# Designing a minibinder against a Leifsonia helix-turn-helix protein

The binder covers a largely helical surface of a helix-turn-helix domain-containing protein from Leifsonia, where nonpolar side chains lie among basic ones. All structures and outcomes here are computed predictions, and binding has not been measured.

Target sequence: MRSFLSVNEAADELRVQPRTVRDYIRSGRLAATRIGKQYRIRVEDLRLLTGAPASAPTTVAGDGAATTATVILDIDAHDSSIAERLTTLVTAQGFVSGVDAHLSRAAGSRTLRVILSGSAGSVLEAASTIHRAVEAIHA

Starting 85-residue binder: SSELERVADRLAEEFAKGKKKVPVTIEGEEHEIELEADKEEKKYYLYIDDKPVFRAPAENYGAEDIKALMAQLPGIYDFYKVINQ

Co-folded model of the target and the binder:
Amino acid sequence: MRSFLSVNEAADELRVQPRTVRDYIRSGRLAATRIGKQYRIRVEDLRLLTGAPASAPTTVAGDGAATTATVILDIDAHDSSIAERLTTLVTAQGFVSGVDAHLSRAAGSRTLRVILSGSAGSVLEAASTIHRAVEAIHA
Amino acid sequence: SSELERVADRLAEEFAKGKKKVPVTIEGEEHEIELEADKEEKKYYLYIDDKPVFRAPAENYGAEDIKALMAQLPGIYDFYKVINQ
Repeated sequence: MRSFLSVNEAADELRVQPRTVRDYIRSGRLAATRIGKQYRIRVEDLRLLTGAPASAPTTVAGDGAATTATVILDIDAHDSSIAERLTTLVTAQGFVSGVDAHLSRAAGSRTLRVILSGSAGSVLEAASTIHRAVEAIHA
Repeated sequence: SSELERVADRLAEEFAKGKKKVPVTIEGEEHEIELEADKEEKKYYLYIDDKPVFRAPAENYGAEDIKALMAQLPGIYDFYKVINQ
């Protein structure tokens, strides 16, 4: 009985292209063990991604959780170098977490506004990571 | 920081020459920086020590796109340090 799958085998199971599976792995939505450039994916972790047993619908949207969240972070970005670093960091976090992140800055404002939206668990985790990074940049 | 700027410049040159993986030292730590082009999705993916850390659009795949990406290295490394703790 098989407990691990390759990227191609996981793609067949999910009925998506292999590049989609790699995107799930790269974004952290699918756990995988890496051996060199090869990924090994646990069957249990595929089930967590779909959120369903074998009889569940095949739709693979983000977490269809009943709870969504929107978090607004207003971050002190008093010079352009810090603002650029923060913008890059938030972009990286949005990629890794899959959370919708929108950045804005009012003209003349030293504040960078970050708006995170999505499933509550993902949004809260992303906000926590961004906050820790902001503390490190300002330390 | 001039260190990260020098590293970013070297990475931009090496990736523009076609290297996929470049060893660097940042803040006394050795790292391997990898750039992957996905022409089907029209994206670049950046990895630090085999961890994906950034995704950027790849419009024309030229040296200017790579240079613009590497200019973001300070913020990318900030993020890497947080997720690698």

Initially, the binder's strands 3 and 4 lie against target Thr88, Thr91, Ala92 and Phe95. Its helix 2 runs across target Arg85 to Val96 and reaches Thr129 to Ile137. Each trial makes substitutions in the binder and is compared with the parent sequence, the best design up to that point.

## 1. Glu40 to Val and Tyr45 to Leu

Changing Glu40 to Val and Tyr45 to Leu is predicted to be very harmful. Glu40, in a loop, has no steady target contact, while Tyr45, on strand 3, rests against target Phe95. The variant cannot be placed reliably. Losing the aromatic ring may be responsible, but neither substitution is tested alone.

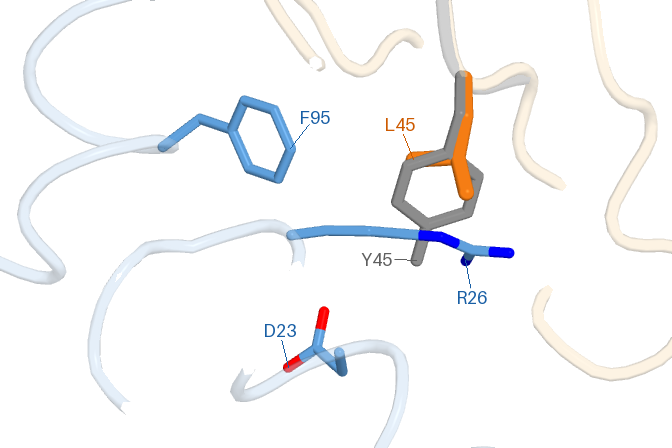
Tyr45 to Leu, overlaid on the parent pose near target Asp23, Arg26 and Phe95, with the old side chain gray, the new one orange and target residues blue. These views use one predicted model apiece and draw its polar contacts as dashes; the discussion ignores those that don't recur across predictions.

## 2. Glu36 to Tyr and Arg55 to Tyr

With Glu36 to Tyr and Arg55 to Tyr, the design ranks far lower. Glu36, on strand 2, has no steady partner in the parent, and Arg55, on strand 4, lies against target Phe95. No dependable pose emerges, so rings seem poor replacements for at least one of these flexible, charged side chains.

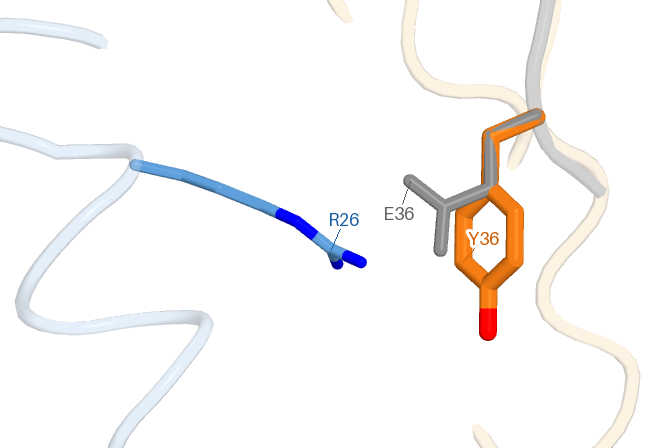
Glu36 to Tyr, overlaid on the parent pose beside target Arg26.

## 3. Glu34 to Ala and Asp78 to Glu

The calculation strongly disfavors Glu34 to Ala with Asp78 to Glu. In the parent, Glu34 on strand 2 forms a salt bridge with target Lys37. Asp78 on helix 2 bridges to target Arg85 and touches Ile137. The variant's placement is uncertain. Removing one carboxylate or extending the other could each spoil a charge pair.

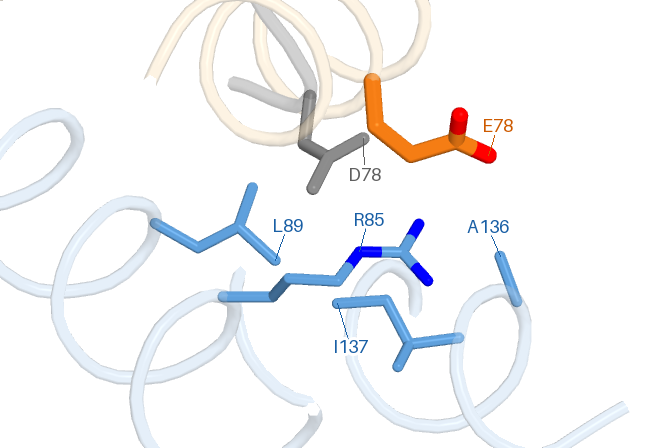
Asp78 to Glu with target Arg85, Leu89 and Ile137.

## 4. Glu36 to Gln and Arg55 to Ile

Predicted binding is much weaker after Glu36 to Gln and Arg55 to Ile. Again the model finds no convincing arrangement. Like tyrosine, isoleucine lacks arginine's charge and flexibility beside target Phe95, which may matter, although both trials also remove the charge at binder position 36.

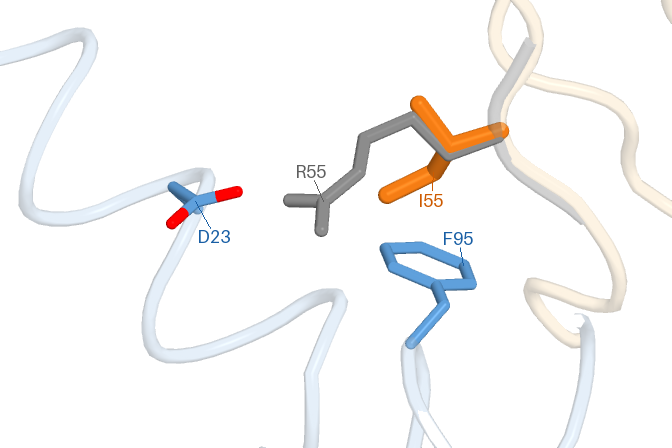
Arg55 to Ile, overlaid on the parent pose near target Asp23 and Phe95.

## 5. Pro74 to Glu

Pro74 to Glu is predicted to be helpful. The proline, in helix 2, only grazes target Arg85, whereas glutamate lies along that arginine and forms a salt bridge. This pairing probably explains the gain, and removing proline may also steady the helix. Binder Lys21 and Glu34 both lose their proximity to target Lys37, ending a repulsion and a salt bridge respectively. Glu74 joins the parent sequence.

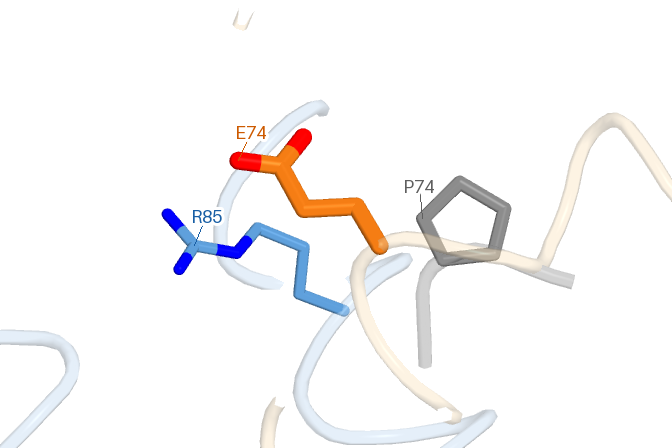
Pro74 to Glu beside target Arg85.

## 6. Gln72 to Arg and Tyr77 to Trp

Together, Gln72 to Arg and Tyr77 to Trp rank higher. Both are in helix 2. Arg72 hydrogen-bonds to and rests on target Thr88, as glutamine does, and neither ring at position 77 has a steady target contact. Elsewhere, binder Arg55 gains a salt bridge to target Asp23, while binder Ile76 leaves Thr88. The local contacts do not explain the gain or single out either substitution. Both are carried forward.

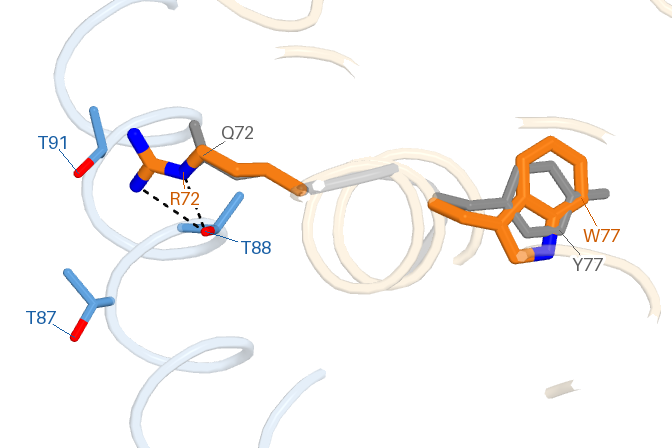
Gln72 to Arg and Tyr77 to Trp near target Thr87, Thr88 and Thr91, with the old binder overlaid on the new pose.

## 7. Pro52 to Ser and Glu74 to Asp

Combining Pro52 to Ser with Glu74 to Asp makes predicted binding much weaker. In the parent, Pro52 on strand 4 nestles against target Arg26, Ser27 and Phe95, and Glu74 pairs with target Arg85. The variant has no trustworthy pose. Serine offers less nonpolar surface, and aspartate may be too short despite keeping the charge.

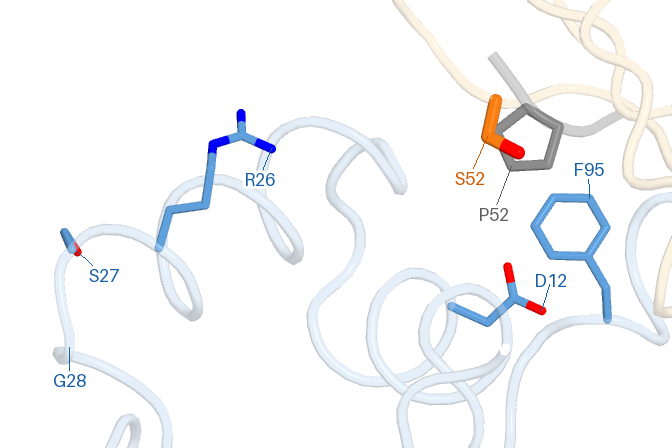
Pro52 to Ser with target Arg26, Ser27 and Phe95.

## 8. Arg55 to Lys

Arg55 to Lys is disfavored by the calculation. Lysine still touches target Phe95 but loses the salt bridge to target Asp23. The binder shifts, and its Glu36 and Asp38 lose the salt bridges they make with target Arg26 in the parent. Positive charge alone seems insufficient here; arginine's reach and flat guanidinium group may help hold this edge in place.

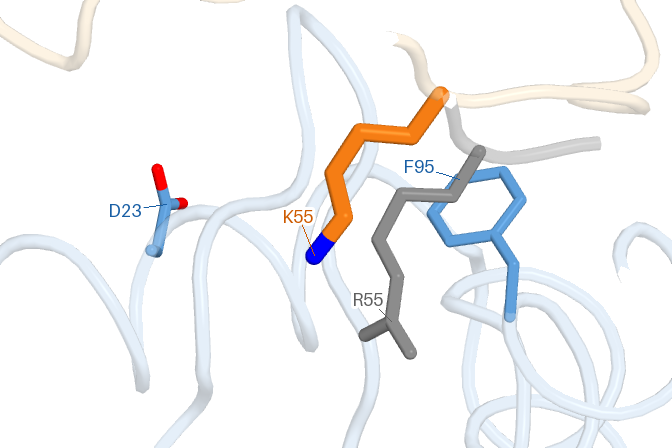
Arg55 to Lys near target Asp23 and Phe95.

## 9. Asp65 to Glu and Val82 to Ala

The calculation favors Asp65 to Glu with Val82 to Ala, both in helix 2. Position 65 has no steady target contact either way. Alanine keeps valine's backbone hydrogen bond to target Arg132 and its contact with Ala133, but gives up packing against Thr129 and Arg132. Binder Phe79 now reaches target Thr129, while the bridge from binder Arg55 to target Asp23 disappears. A smaller side chain may let the helix settle, though its effect is not isolated. Both substitutions enter the parent sequence.

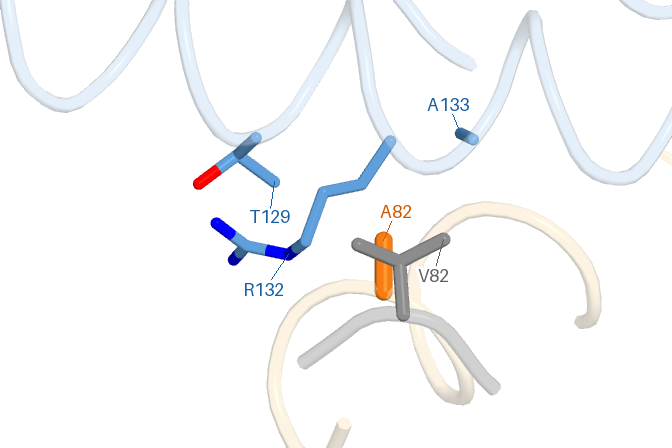
Val82 to Ala with target Thr129, Arg132 and Ala133.

## 10. Arg55 to Lys and Asp78 to Ser

Arg55 to Lys plus Asp78 to Ser ranks far lower. The complex is too uncertain to assign contacts. Lysine at 55 is already disfavored alone, and serine cannot reproduce Asp78's salt bridge to target Arg85, so both may contribute.

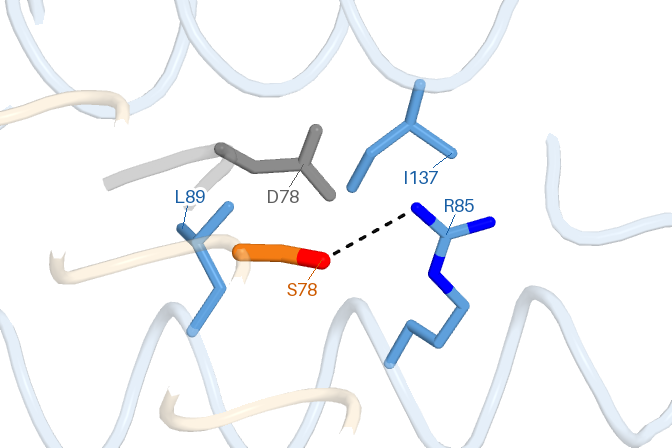
Asp78 to Ser with target Arg85, Leu89 and Ile137.

## 11. Phe54 to Ser

On its own, Phe54 to Ser is predicted to be very harmful. The ring, on strand 4, covers target Thr88, Thr91 and Ala92, while serine merely brushes target Phe95. Binder Arg72 also stops packing against Thr88. These small target side chains apparently need a large nonpolar partner to fill the space above them.

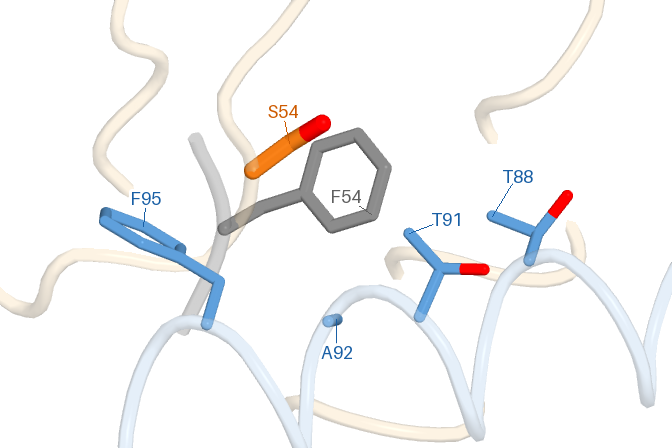
Phe54 to Ser with target Thr88, Thr91, Ala92 and Phe95.

## 12. Gly75 to Ala and Phe79 to Leu

Gly75 to Ala with Phe79 to Leu is strongly disfavored by the calculation. In the parent's helix 2, Gly75 skims target Arg85, Thr88 and Leu89, and Phe79 sits among target Leu89, Ala92, Gln93, Val96 and Thr129. The variant has no well-defined docking. An added methyl may crowd the helices, or branched leucine may fit the pocket poorly.

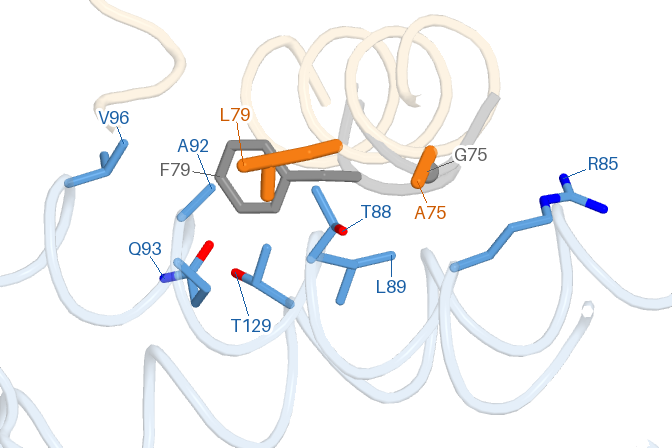
Gly75 to Ala and Phe79 to Leu with target Arg85, Thr88, Leu89, Ala92 and Val96.

## 13. Lys21 to Arg and Phe79 to Met

Lys21 to Arg and Phe79 to Met are together predicted to be harmless, leaving the rank about level. Lys21, on strand 1, lies near the like charge of target Arg34, whereas Arg21 has no steady contact. Methionine keeps the ring's contacts except with target Thr129, suggesting that a long, flexible nonpolar chain can also fill this pocket. The parent sequence is retained.

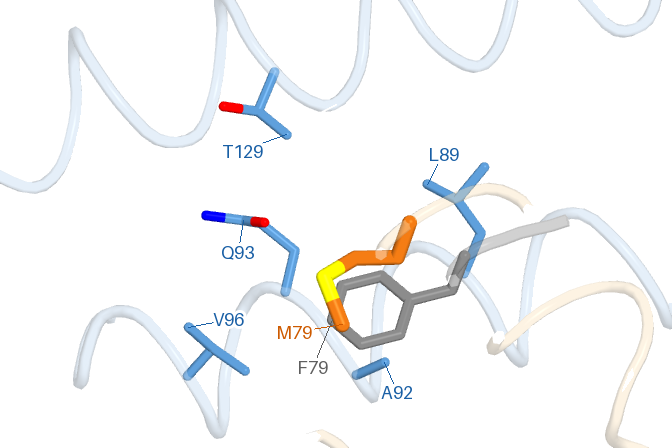
Phe79 to Met with target Leu89, Ala92, Gln93, Val96 and Thr129.

## 14. Glu74 to Pro and Gly75 to Ala

Predicted binding is far weaker with Glu74 to Pro and Gly75 to Ala. No reliable pose is found. Restoring proline undoes the favored pairing with target Arg85. Ala75 features in a large drop again, consistent with a tight space, but it is never tested alone.

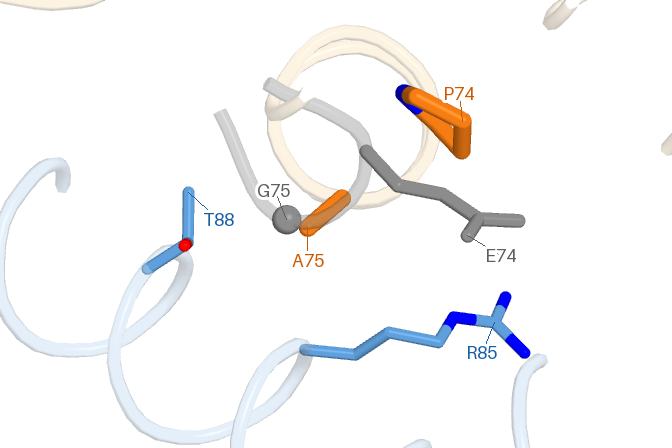
Glu74 to Pro and Gly75 to Ala near target Arg85 and Thr88.

## 15. Lys21 to Arg and Val53 to Asn

Lys21 to Arg with Val53 to Asn leaves predicted binding essentially unchanged. This time Arg21 stays near target Arg34. On strand 4, asparagine skirts target Ala92, Phe95 and Val96 just as valine does, although binder Pro52 loses contact with Phe95. Such light contact may explain why a polar residue is tolerated. Neither substitution is kept.

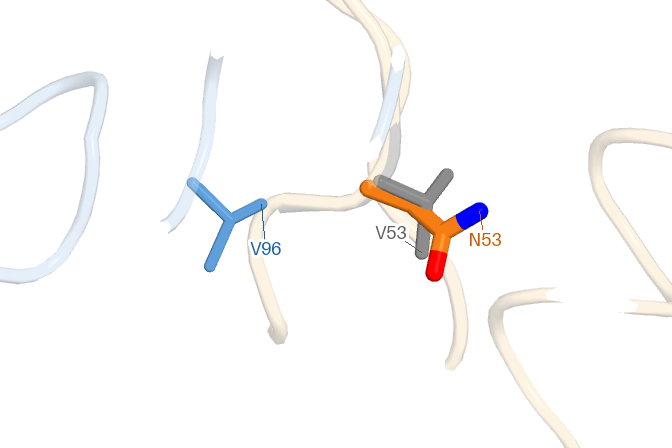
Val53 to Asn beside target Val96.

## 16. Phe54 to Lys and Glu74 to Gln

The design ranks much lower with Phe54 to Lys and Glu74 to Gln. Its position on the target is unresolved. Lysine puts a charge where the ring covers target Thr88, Thr91 and Ala92, and neutral glutamine cannot form a salt bridge with target Arg85. Either could account for the drop.

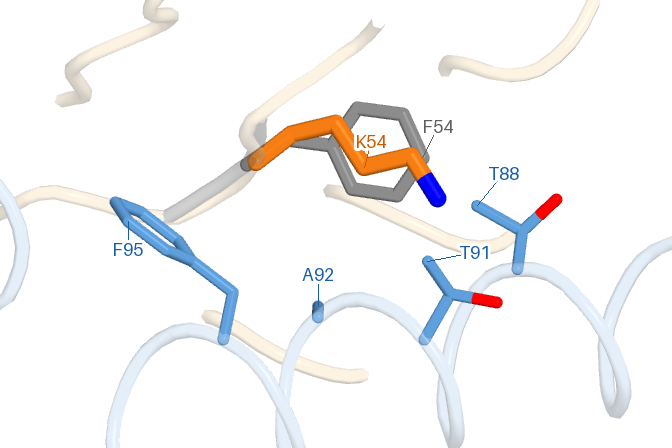
Phe54 to Lys, overlaid on the parent pose with target Thr88, Thr91, Ala92 and Phe95.

## 17. Tyr45 to Gln and Arg72 to Gln

Tyr45 to Gln with Arg72 to Gln is predicted to do substantial harm. Gln45 keeps tyrosine's contact with target Phe95 but not with Arg26. Gln72 still hydrogen-bonds to target Thr88 but no longer packs against it. The binder moves, and its Glu36 and Asp38 lose their bridges to target Arg26. The tyrosine ring may brace that arginine, though the two substitutions cannot be separated.

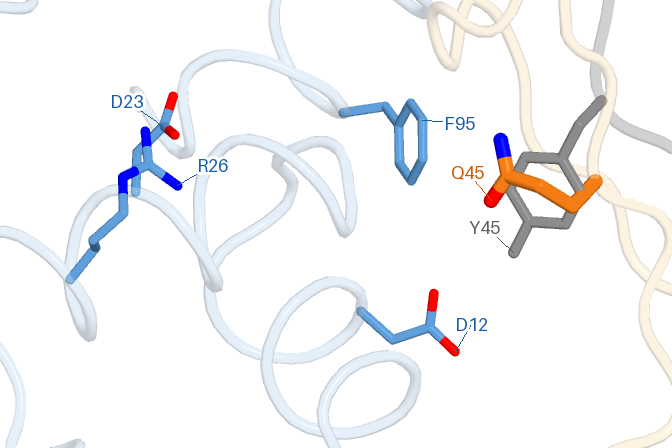
Tyr45 to Gln with target Asp23, Arg26 and Phe95.

## What the predictions favor

The best design comes from trial 9 and carries Asp65 to Glu, Gln72 to Arg, Pro74 to Glu, Tyr77 to Trp and Val82 to Ala. It ranks far above the start, with a confidently predicted interface.

Final sequence: SSELERVADRLAEEFAKGKKKVPVTIEGEEHEIELEADKEEKKYYLYIDDKPVFRAPAENYGAEEIKALMARLEGIWDFYKAINQ

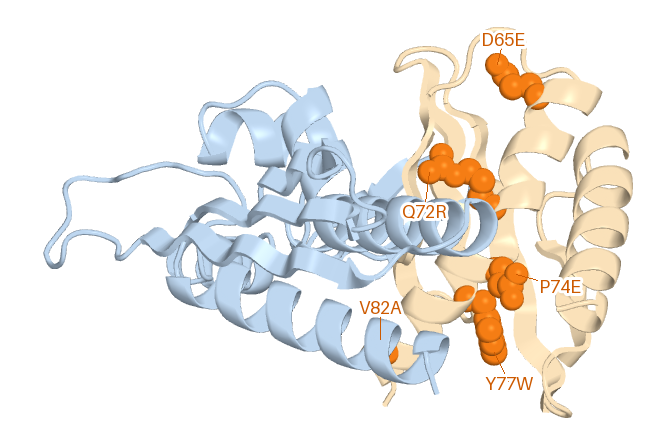
The final complex, with the target pale blue, the binder pale orange and side chains that differ from the start shown as orange spheres.

The predictions favor a nonpolar center: a large ring at binder position 54 over target Thr88, Thr91 and Ala92, and phenylalanine or methionine at 79 against target Leu89 to Val96. Binder Tyr45, Pro52 and Arg55 surround target Phe95, and Arg72 holds target Thr88. Around this center, acidic binder residues meet target arginines: Glu74 and Asp78 at Arg85, Glu36 and Asp38 at Arg26, and Glu34 at Arg34. Small residues at binder positions 75 and 82 appear to suit the close approach of helix 2.

The clearest changes to avoid are serine at 54, lysine at 55 and proline at 74. Paired substitutions also caution against losing the ring at 45, enlarging Gly75, or altering the length or charge of the acids at 74 and 78.